An aspartate flanked by aromatic residues sits in a loop of the target, a peptidoglycan binding-like domain-containing protein from Cryobacterium. The starting binder, an antibody Fv, reached it with a lysine from its heavy chain (HC) and another from its light chain (LC).

Target sequence: MGTASWQGVQRFLAKYYGYTGPIDGAPGSNTYKALQRWAADGSHGGRYTGPIDGVMGTNSWSNLDRAVGYDFYSPGARF

Starting binder: VH: EVQLVESGGGLVQPGGSLRLSCAASGFDEELYKDHWVRQAPGKGLEWVAYILTLFMMTYYADSVKGRFTISADTSKNTAYLQMNSLRAEDTAVYYCARQPTPPEPLRVKKKKKEYWGQGTLVTVSS VL: DIQMTQSPSSLSASVGDRVTITCRASQSIDYALAWYQQKPGKAPKLLIYSGSSLQSGVPSRFSGSRSGTDFTLTISSLQPEDFATYYCQQGFTNIKTFGQGTKVEIK

Modelled complex:
């Protein structure tokens, strides 16, 4: 994935998942921490319960995959 | 104004290949899913594939896995479906649809819409 | 993968009737179910997402509900423009599946 694509990801993560680093297209620890926050977001199907440490293992990636695949999860409609 | 326009449908012989395009305009989000959904004449909807612009992740229905390839060119705001080894049962209207990604988090109030094209017909016949 | 069993396959109803359509998932899908309306010659239109959330611009006579793996689309007072085929679709996994559809005919 190229620099421009990573900058788009970083802008998204800054808006929604607490990314505070530069929009430089160079994913570092803070980019991966924000991805882990997405993977932990139960309102969008994420089930990651590991540390938000920027170290992406199988548990981080599999739960990110679950979160991005989960369609139209409205927080207001959950029971 | 978001618009999706499919193109590339037509008549092709069994075993042939075809590439469909889904050109988007008016969409300003950087992360999204582009889906292909097909409908055989007189039949129901069948999901085919999607691509997520996050890492260009791709997912396929079992009926097309290994034969079809979904791709995207974000600089052209266009998704593609490369269809190889076509069979008679692949005959369908092919729709593209764009779904915003991720689903809306709790703290975001603006709702994003799902968009559909009007379809392109693929006929696989001898 | 996840099968969506939709019923009935078709129904006929009069304007003003309450119409219900059901979809059963072969496993738990939480609330990750959408309902689509499709008219002849047109692309599908999203009505309900996340089991019960109404998409913007969809009339309030449409509603969705969940009981376990059973999902229901309800049209509280059928209108002439509601004749169409309705599909459920699970969005729980990366591999999406539609129900087989329910054709609603207006008498």
């Amino acid at each position: 994935m190229g620099t421009a694509s990573w900058q788009g990801v970083q802008r998204f993560l800054a808006k929604y998942y607490g990314y505070t680093g530069p929009i430089d297209g160079a994913p570092g620890s803070n980019t991966y921490k924000a991805l882990q926050r997405w993977a932990a977001d139960g309102s969008h199907g994420g089930r990651y319960t590991g540390p938000i440490d920027g170290v992406m293992g199988t548990n981080s990636w599999s739960n990110l995959d679950r979160a991005v695949g989960y369609d139209f999860y409205s927080p207001g409609a959950r029971f | 104004e978001v618009q999706l326009v499919e193109s590339g449908g037509g008549l092709v012989q069994p075993g042939g290949s075809l590439r469909l395009s889904c050109a988007a305009s008016g969409f300003d989000e950087e992360l999204y899913k582009d889906h292909w959904v097909r409908q055989a004449p007189g039949k129901g909807l069948e999901w085919v594939a999607y691509i997520l612009t996050l890492f260009m992740m791709t997912y396929y229905a079992d009926s097309v896995k290994g034969r079809f390839t979904i791709s995207a060119d974000t600089s052209k705001n266009t998704a593609y479906l490369q269809m190889n080894s076509l069979r008679a049962e692949d005959t369908a209207v092919y729709y593209c649809a764009r779904q915003p990604t991720p689903p809306e988090p709790l703290r975001v109030k603006k709702k994003k819409k799902e968009y559909w094209g009007q379809g392109t017909l693929v006929t696989v016949s001898s | 993968d996840i099968q969506m069993t939709q019923s009935p396959s078709s129904l006929s109803a009069s304007v003003g009737d309450r119409v219900t359509i059901t979809c059963r998932a072969s496993q738990s899908i939480d609330y990750a179910l959408a309902w689509y309306q499709q008219k002849p010659g047109k692309a599908p239109k999203l009505l309900i997402y996340s089991g019960s959330s109404l998409q913007s611009g969809v009339p309030s006579r449409f509603s969705g509900s969940r009981s376990g793996t059973d999902f229901t689309l309800t049209i509280s007072s059928l209108q002439p423009e509601d004749f169409a085929t309705y599909y459920c679709q699970q969005g729980f996994t990366n591999i999406k599946t539609f129900g087989q559809g329910t054709k609603v005919e207006i008498k």

That aspartate is Asp71, set between Tyr70 and Phe72. The LC mostly covered this loop, while the HC also reached helices bearing the target's Phe12, Trp38 and Val68. Binder residues are labelled HC or LC, and numbering is sequential along each chain rather than by an antibody scheme.

Every structure and effect described here was predicted by computer, and none was measured. Each design was built on, and compared with, the best so far, called the incumbent.

## Design 1

The binder was changed by HC P102F, LC F92M and LC K96N. HC Pro102 had rested against target Phe12 and Trp38, and LC Phe92 against Tyr70. LC Lys96 had formed a salt bridge with target Asp71 and a hydrogen bond to the Gly69 backbone.

What followed for predicted binding was severe impairment, with no reliable placement on the target. Asparagine is shorter than lysine and uncharged, so losing the salt bridge is a plausible cause, though the other mutations may have contributed.

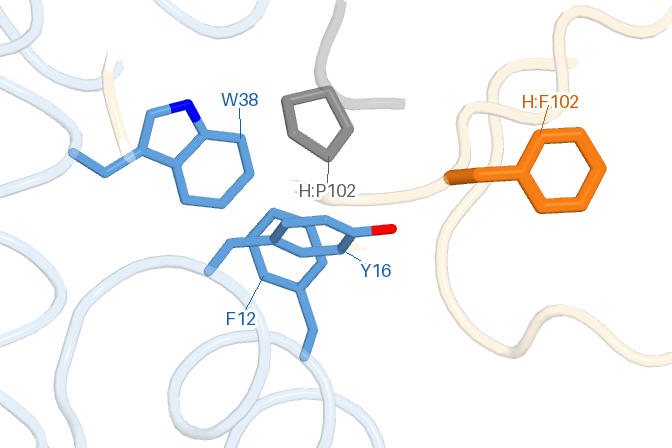
HC P102F overlaid on the earlier pose, with the old side chain gray, the new one orange, and target Phe12, Tyr16 and Trp38 blue. Throughout, dashed lines are the polar contacts of just the one model drawn; the discussion ignores those that don't recur across predictions.

## Design 2

HC P105I replaced a proline lying against target Tyr16, LC G91A a glycine hydrogen-bonded backbone to backbone with Asp71, and LC F92Y the ring beside Tyr70.

With these mutations, predicted binding went down, and the new contacts were uncertain. Glycine lets backbones approach closely, so even an added methyl group might have interfered, but its effect was not isolated.

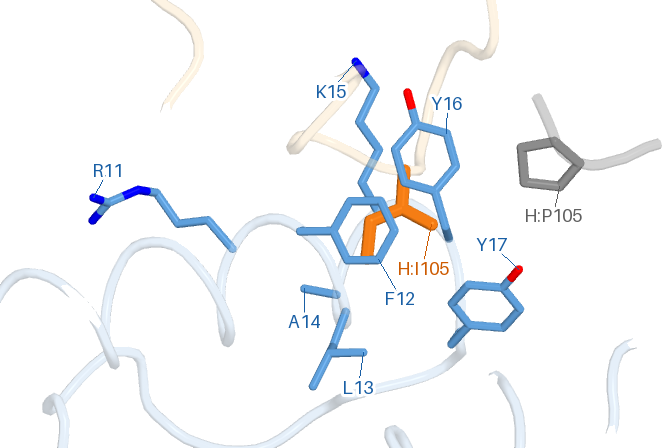
HC P105I overlaid on the earlier pose, near target Phe12, Lys15 and Tyr16.

## Design 3

This design combined HC Y59F, LC S50T and LC G91A. The original residues had hydrogen-bonded to target Asp65, the Tyr73 backbone and the Asp71 backbone, respectively.

Per the model, the set probably impaired recognition greatly, and no dependable pose emerged. Phenylalanine lacks the hydroxyl needed for the Asp65 bond, while the other mutations could have crowded the target's loop.

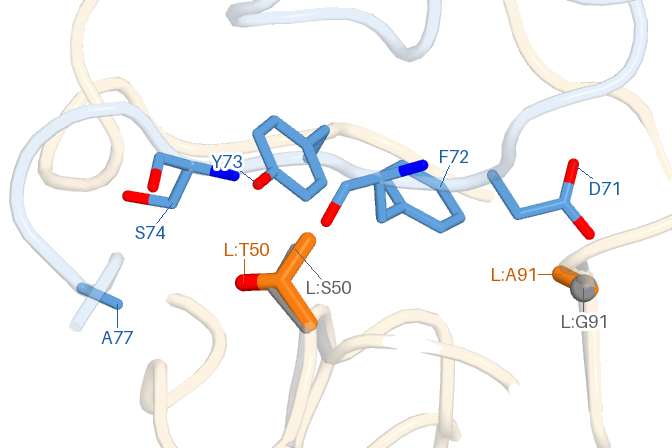
LC S50T and G91A overlaid on the earlier pose, beside target Asp71, Phe72 and Tyr73.

## Design 4

HC Q99E and LC G91Q altered residues that hydrogen-bonded to target Asp71, and LC Y31D replaced one that grazed Tyr70.

The predicted verdict was strongly affinity-reducing. The complex could not be modelled with confidence, but a glutamate beside Asp71 could repel it, and glutamine might not fit where glycine had been.

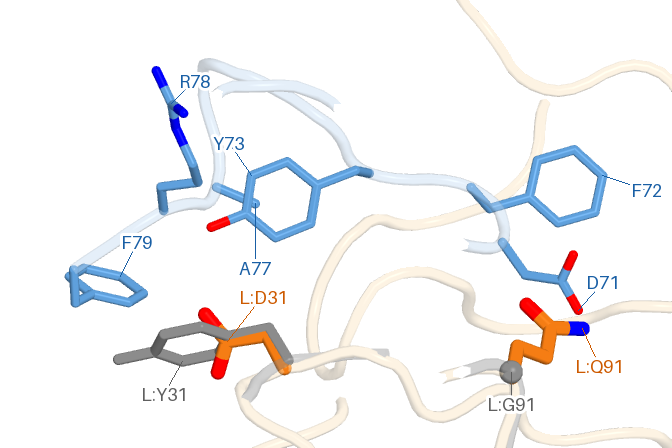
LC G91Q and Y31D overlaid on the earlier pose, with target Asp71, Phe72, Tyr73 and Phe79.

## Design 5

The binder was changed by LC N94R alone, replacing an asparagine that hydrogen-bonded to target Asp65.

A large loss of predicted binding followed, leaving the pose unresolved. Arginine might seem a natural partner for aspartate, but this position probably needed a short polar group at the proper distance more than an opposite charge.

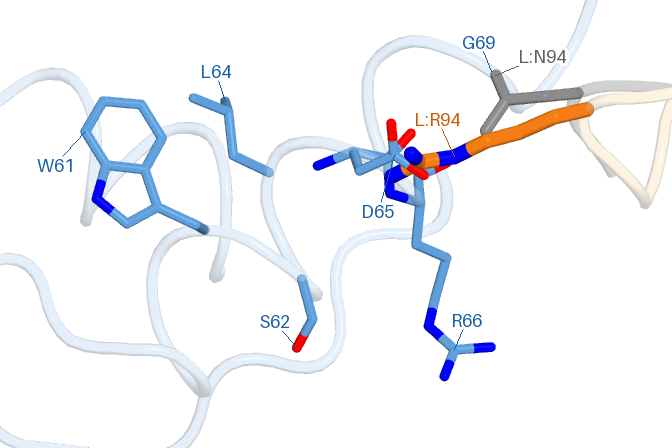
LC N94R overlaid on the earlier pose, near target Asp65, Arg66 and Gly69.

## Design 6

HC R107L exchanged an arginine that only brushed target Tyr16.

Predicted binding stayed put, and the incumbent was kept. The leucine found no lasting partner, although HC Pro103 gained contact with target Phe12 and Tyr16. The arginine had apparently contributed little.

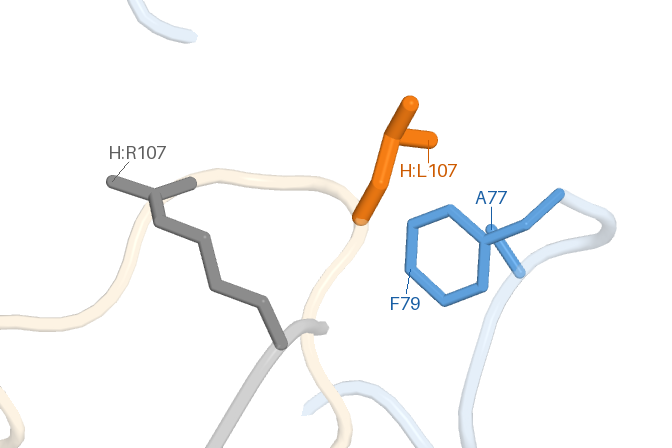
HC R107L, with the old binder overlaid on the new pose, near target Ala77 and Phe79.

## Design 7

HC Y59G, HC P102G and LC G91S came together. The tyrosine had hydrogen-bonded to target Asp65, the proline had lain against Phe12 and Trp38, and the glycine had bonded to the Asp71 backbone.

Per the model, recognition was probably impaired, and the resulting contacts could not be trusted. The new glycines removed side chains and may have loosened the HC loops, while serine added bulk at a close backbone approach.

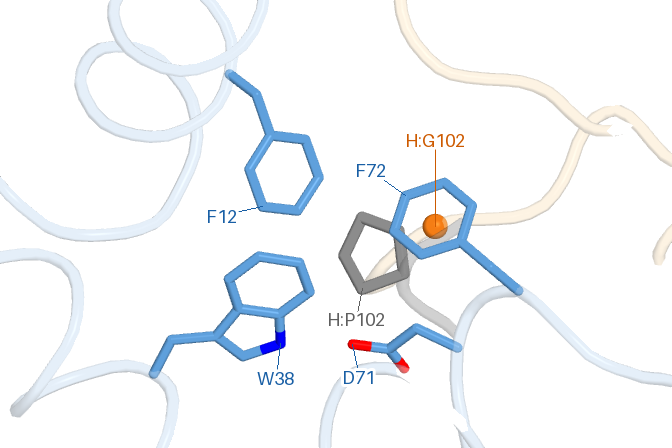
HC P102G with target Phe12, Trp38, Asp71 and Phe72.

## Design 8

HC L106M changed a residue lying against target Ser43 and Pro75, HC K111Y one with no consistent contact, and LC Y31W one that skimmed Tyr70.

The set was computed to be affinity-neutral and was not kept. HC Tyr111 met target Phe72, but HC Met106 had no stable contact and LC Trp31 merely grazed Tyr70 and Phe72. Gains and losses, here and elsewhere in the interface, may have cancelled.

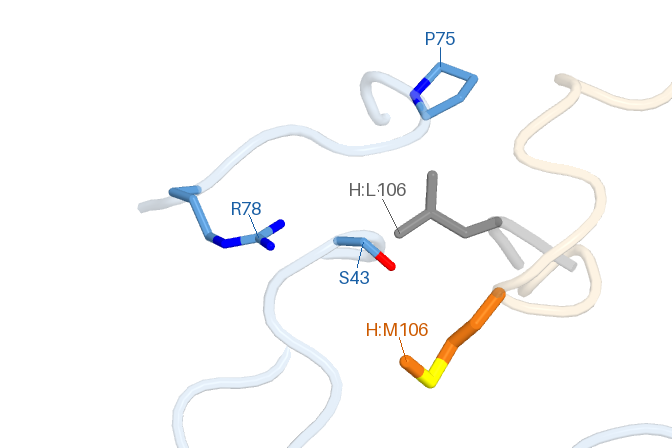
HC L106M with target Ser43, Pro75 and Arg78.

## Design 9

The binder was changed by HC E104K, LC D30R and LC Y31D. HC Glu104 had lightly touched target His44 and Tyr73. LC Asp30 had hydrogen-bonded to target Tyr70, which LC Tyr31 brushed.

What followed for predicted binding was enhancement, and this design became the incumbent. In a shifted pose, HC Lys104 formed a salt bridge with target Asp41 and lay along Tyr16 and Tyr17. LC Arg30 met target Phe79, and LC Asp31 had no regular partner. HC Glu30 traded its salt bridge with target Arg11 for a hydrogen bond to Tyr16. Reversing the charge near Asp41 plausibly helped, but no single mutation can take the credit.

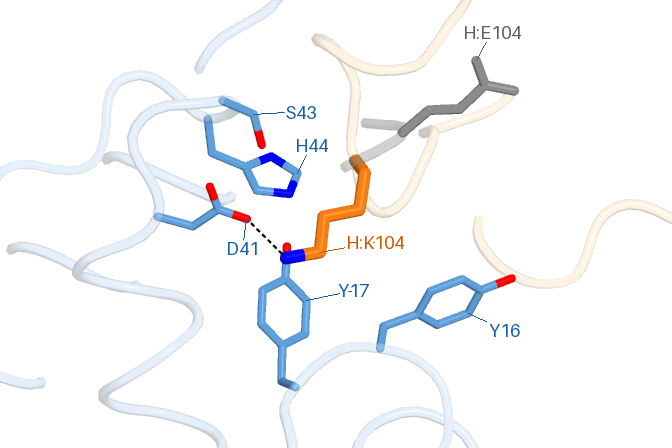
HC E104K with target Tyr16, Tyr17, Asp41 and His44.

## Design 10

HC L54I, HC L106I and LC K96I each introduced isoleucine. HC Leu54 had covered target Gly8, Val9 and Phe12, and HC Leu106 had skimmed Phe72, Ser74 and Pro75. LC Lys96 had held target Asp71 and the Gly69 backbone.

Predicted binding went sharply down, with no credible pose. Isoleucine can supply neither the lysine's charge nor its side-chain hydrogen bond, which makes LC K96I the leading suspect.

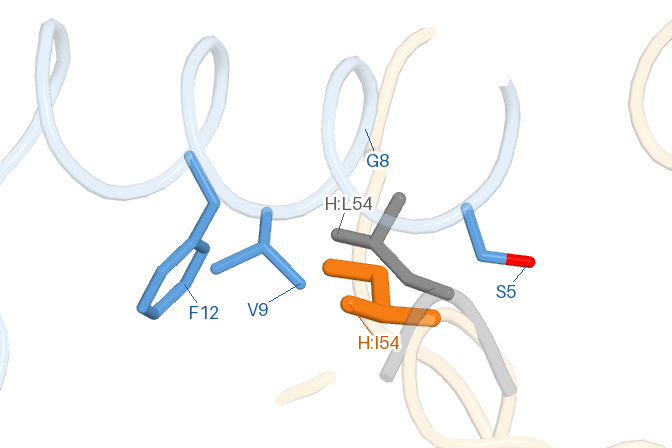
HC L54I with target Ser5, Gly8, Val9 and Phe12.

## Design 11

HC Y50S shortened a tyrosine that made only glancing contact with target Val68 and Gly69.

Per the model, this probably impaired recognition severely, and the binder's position became uncertain. Such light contacts do not explain the loss. The ring may have braced neighbouring binder residues.

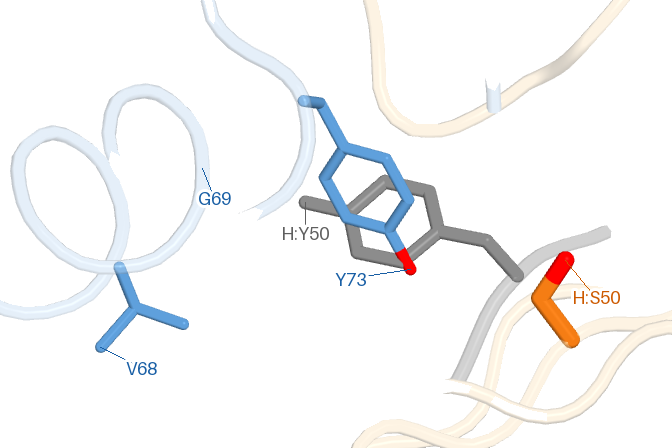
HC Y50S with target Val68, Gly69 and Tyr73.

## Design 12

HC F55Y, HC P105Y and LC K96N were combined. The phenylalanine had nestled against target Val9, Phe12 and Trp38, the proline had touched Ser43, and the lysine had bonded to Asp71 and Gly69.

The prediction was strongly affinity-reducing, without a trustworthy structure. The lysine's charge was again missing, and a new hydroxyl on a hydrophobic patch may have added to the cost.

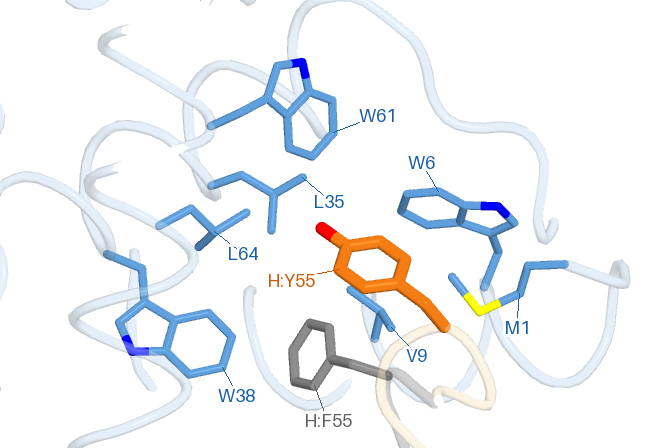
HC F55Y with target Trp6, Val9, Leu35 and Trp38.

## Design 13

The binder was changed by LC K96D alone, reversing the charge of the residue that held target Asp71 and the Gly69 backbone.

Severe impairment of predicted binding followed, and no pose was convincing. Aspartate would be expected to repel Asp71. Designs with neutral asparagine or isoleucine here had also fared badly, suggesting that the lysine's own bonds mattered.

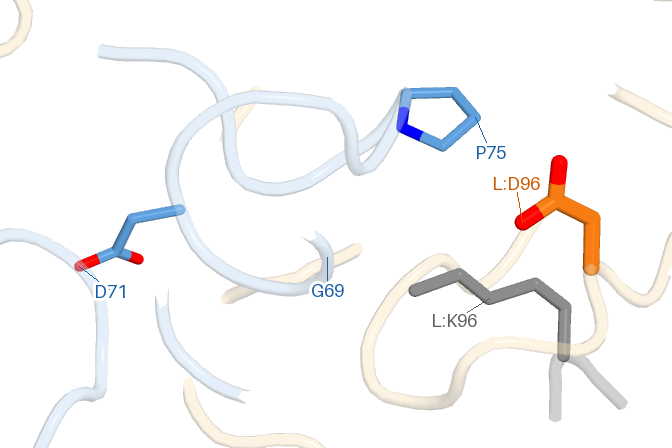
LC K96D with target Gly69, Asp71 and Pro75.

## Design 14

HC F55L replaced the ring against target Val9, Phe12 and Trp38. With it came HC K112Y, at a position without steady contact, and LC T93N, at one that grazed Gly69.

Predicted binding went up, and all three mutations passed into the new incumbent. HC Tyr112 settled against target Phe72, HC Leu55 retained Val9 and Trp38, and LC Asn93 still only grazed Gly69. The added aromatic packing is an attractive explanation, although it was not isolated, and a similar contact in Design 8 had come with no net gain.

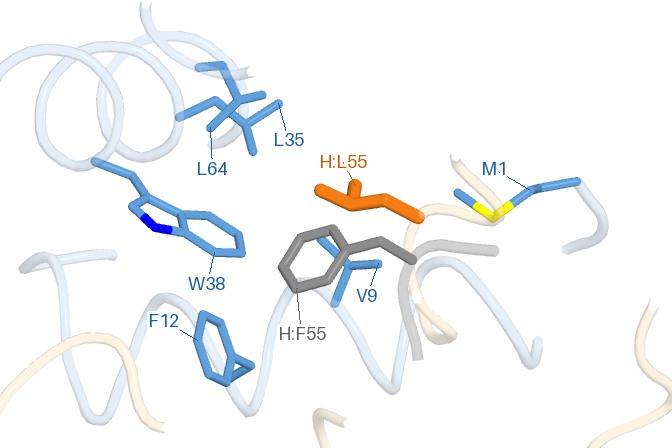
HC F55L with target Val9, Phe12 and Trp38.

## Design 15

HC D34I replaced an aspartate that had no persistent contact with the target.

Per the model, this probably enhanced recognition, and the design became the incumbent. The isoleucine made no persistent contact either, but neighbouring HC Lys33 now leaned on target Val68. HC Leu54 exchanged target Phe12 for Ser5, and HC Leu55 exchanged Trp38 for Trp6. The benefit was presumably indirect, perhaps through better packing within the binder.

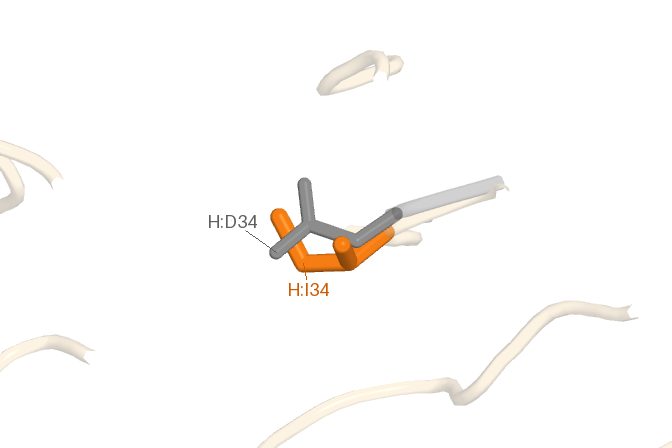
HC D34I, with no target residue near enough to be drawn.

## Design 16

HC L55M, HC Y59S and LC A34I were tried together. The leucine had touched target Trp6 and Val9, the tyrosine had packed against and hydrogen-bonded to Asp65, and the alanine had met Phe72.

The set was modelled as affinity-neutral, so the incumbent stood. HC Met55 reached target Met1, Val9 and Leu35, HC Ser59 lost hold of Asp65, and LC Ile34 only brushed Asp71. New packing by HC Tyr50 on target Gly69 and by HC Met57 on Leu64 may have compensated.

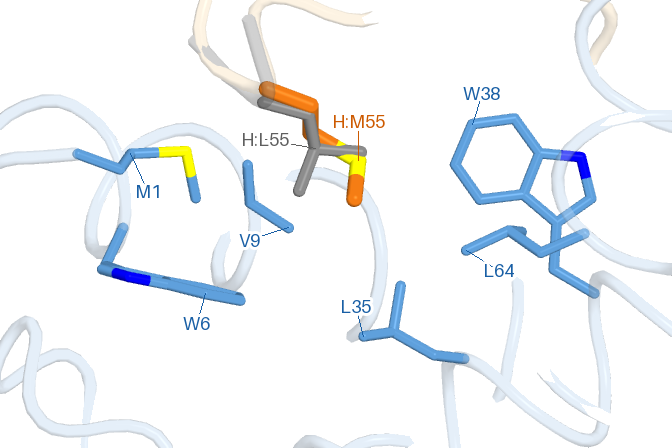
HC L55M with target Met1, Trp6, Val9 and Leu35.

## Design 17

The binder was changed by HC L54E, replacing a leucine that rested on target Ser5 and Gly8.

What followed for predicted binding was impairment. The glutamate only skimmed target Met1, Ser5 and Val9. This stretch of surface probably offered no positive partner to repay stripping water from a carboxylate.

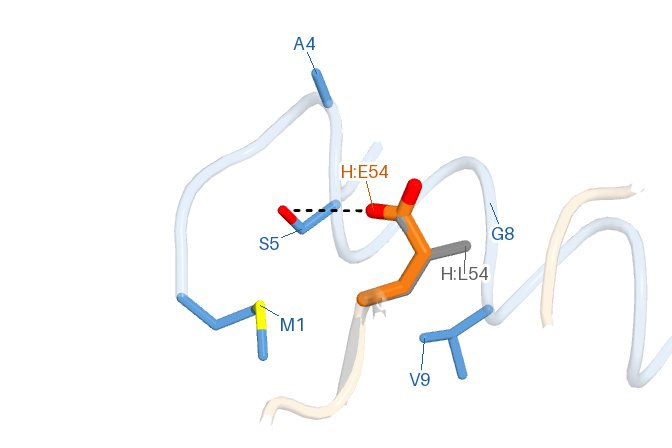
HC L54E with target Met1, Ser5, Gly8 and Val9.

## What the predictions favor

The best overall was Design 15, predicted to bind far better than the start. It carried HC D34I, F55L, E104K and K112Y, with LC D30R, Y31D and T93N.

Final binder: VH: EVQLVESGGGLVQPGGSLRLSCAASGFDEELYKIHWVRQAPGKGLEWVAYILTLLMMTYYADSVKGRFTISADTSKNTAYLQMNSLRAEDTAVYYCARQPTPPKPLRVKKKYKEYWGQGTLVTVSS VL: DIQMTQSPSSLSASVGDRVTITCRASQSIRDALAWYQQKPGKAPKLLIYSGSSLQSGVPSRFSGSRSGTDFTLTISSLQPEDFATYYCQQGFNNIKTFGQGTKVEIK

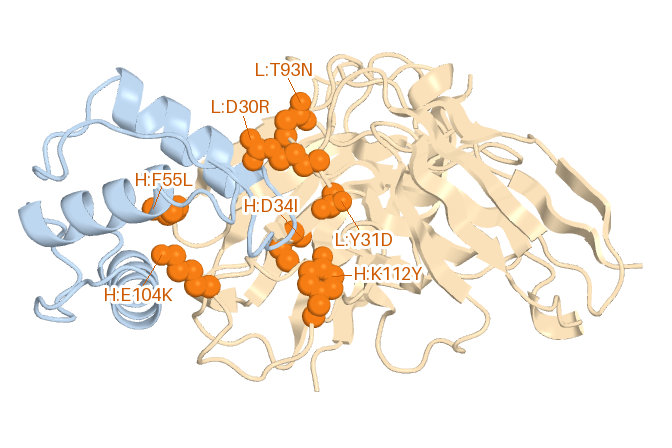
The whole final complex, with the target pale blue, the binder pale orange and side chains that differ from the start as orange spheres.

The predictions favor a binder that surrounds target Asp71 with positive charge and hydrogen bonds, through LC Lys96, HC Lys33, HC Gln99 and the backbone of LC Gly91. The evidence was clearest for LC Lys96. Every design that replaced LC Gly91 also lost ground, though always with other mutations present. At target Asp65, the short, polar LC Asn94 was preferred to arginine, whereas HC Tyr59 was dispensable in one combination.

Around this polar centre, they favor hydrophobic and aromatic packing: LC Phe92 on target Tyr70, LC Tyr49 and HC Tyr112 on Phe72, HC Leu31 on Phe12 and Trp38, and nonpolar side chains at HC 54 and 55 along the target's first helix. HC Tyr50 and HC Ile34 mattered more than their direct contacts suggested. HC Lys104 and LC Arg30 were favored as part of a set, although in the final pose that lysine lay on target Tyr73 and no longer bridged to Asp41.

The changes to avoid, by these predictions, are acids beside target Asp71 or at HC 54, any loss of LC Lys96, added bulk at LC 91 or 94, and trimming HC Tyr50 because it appears to touch so little.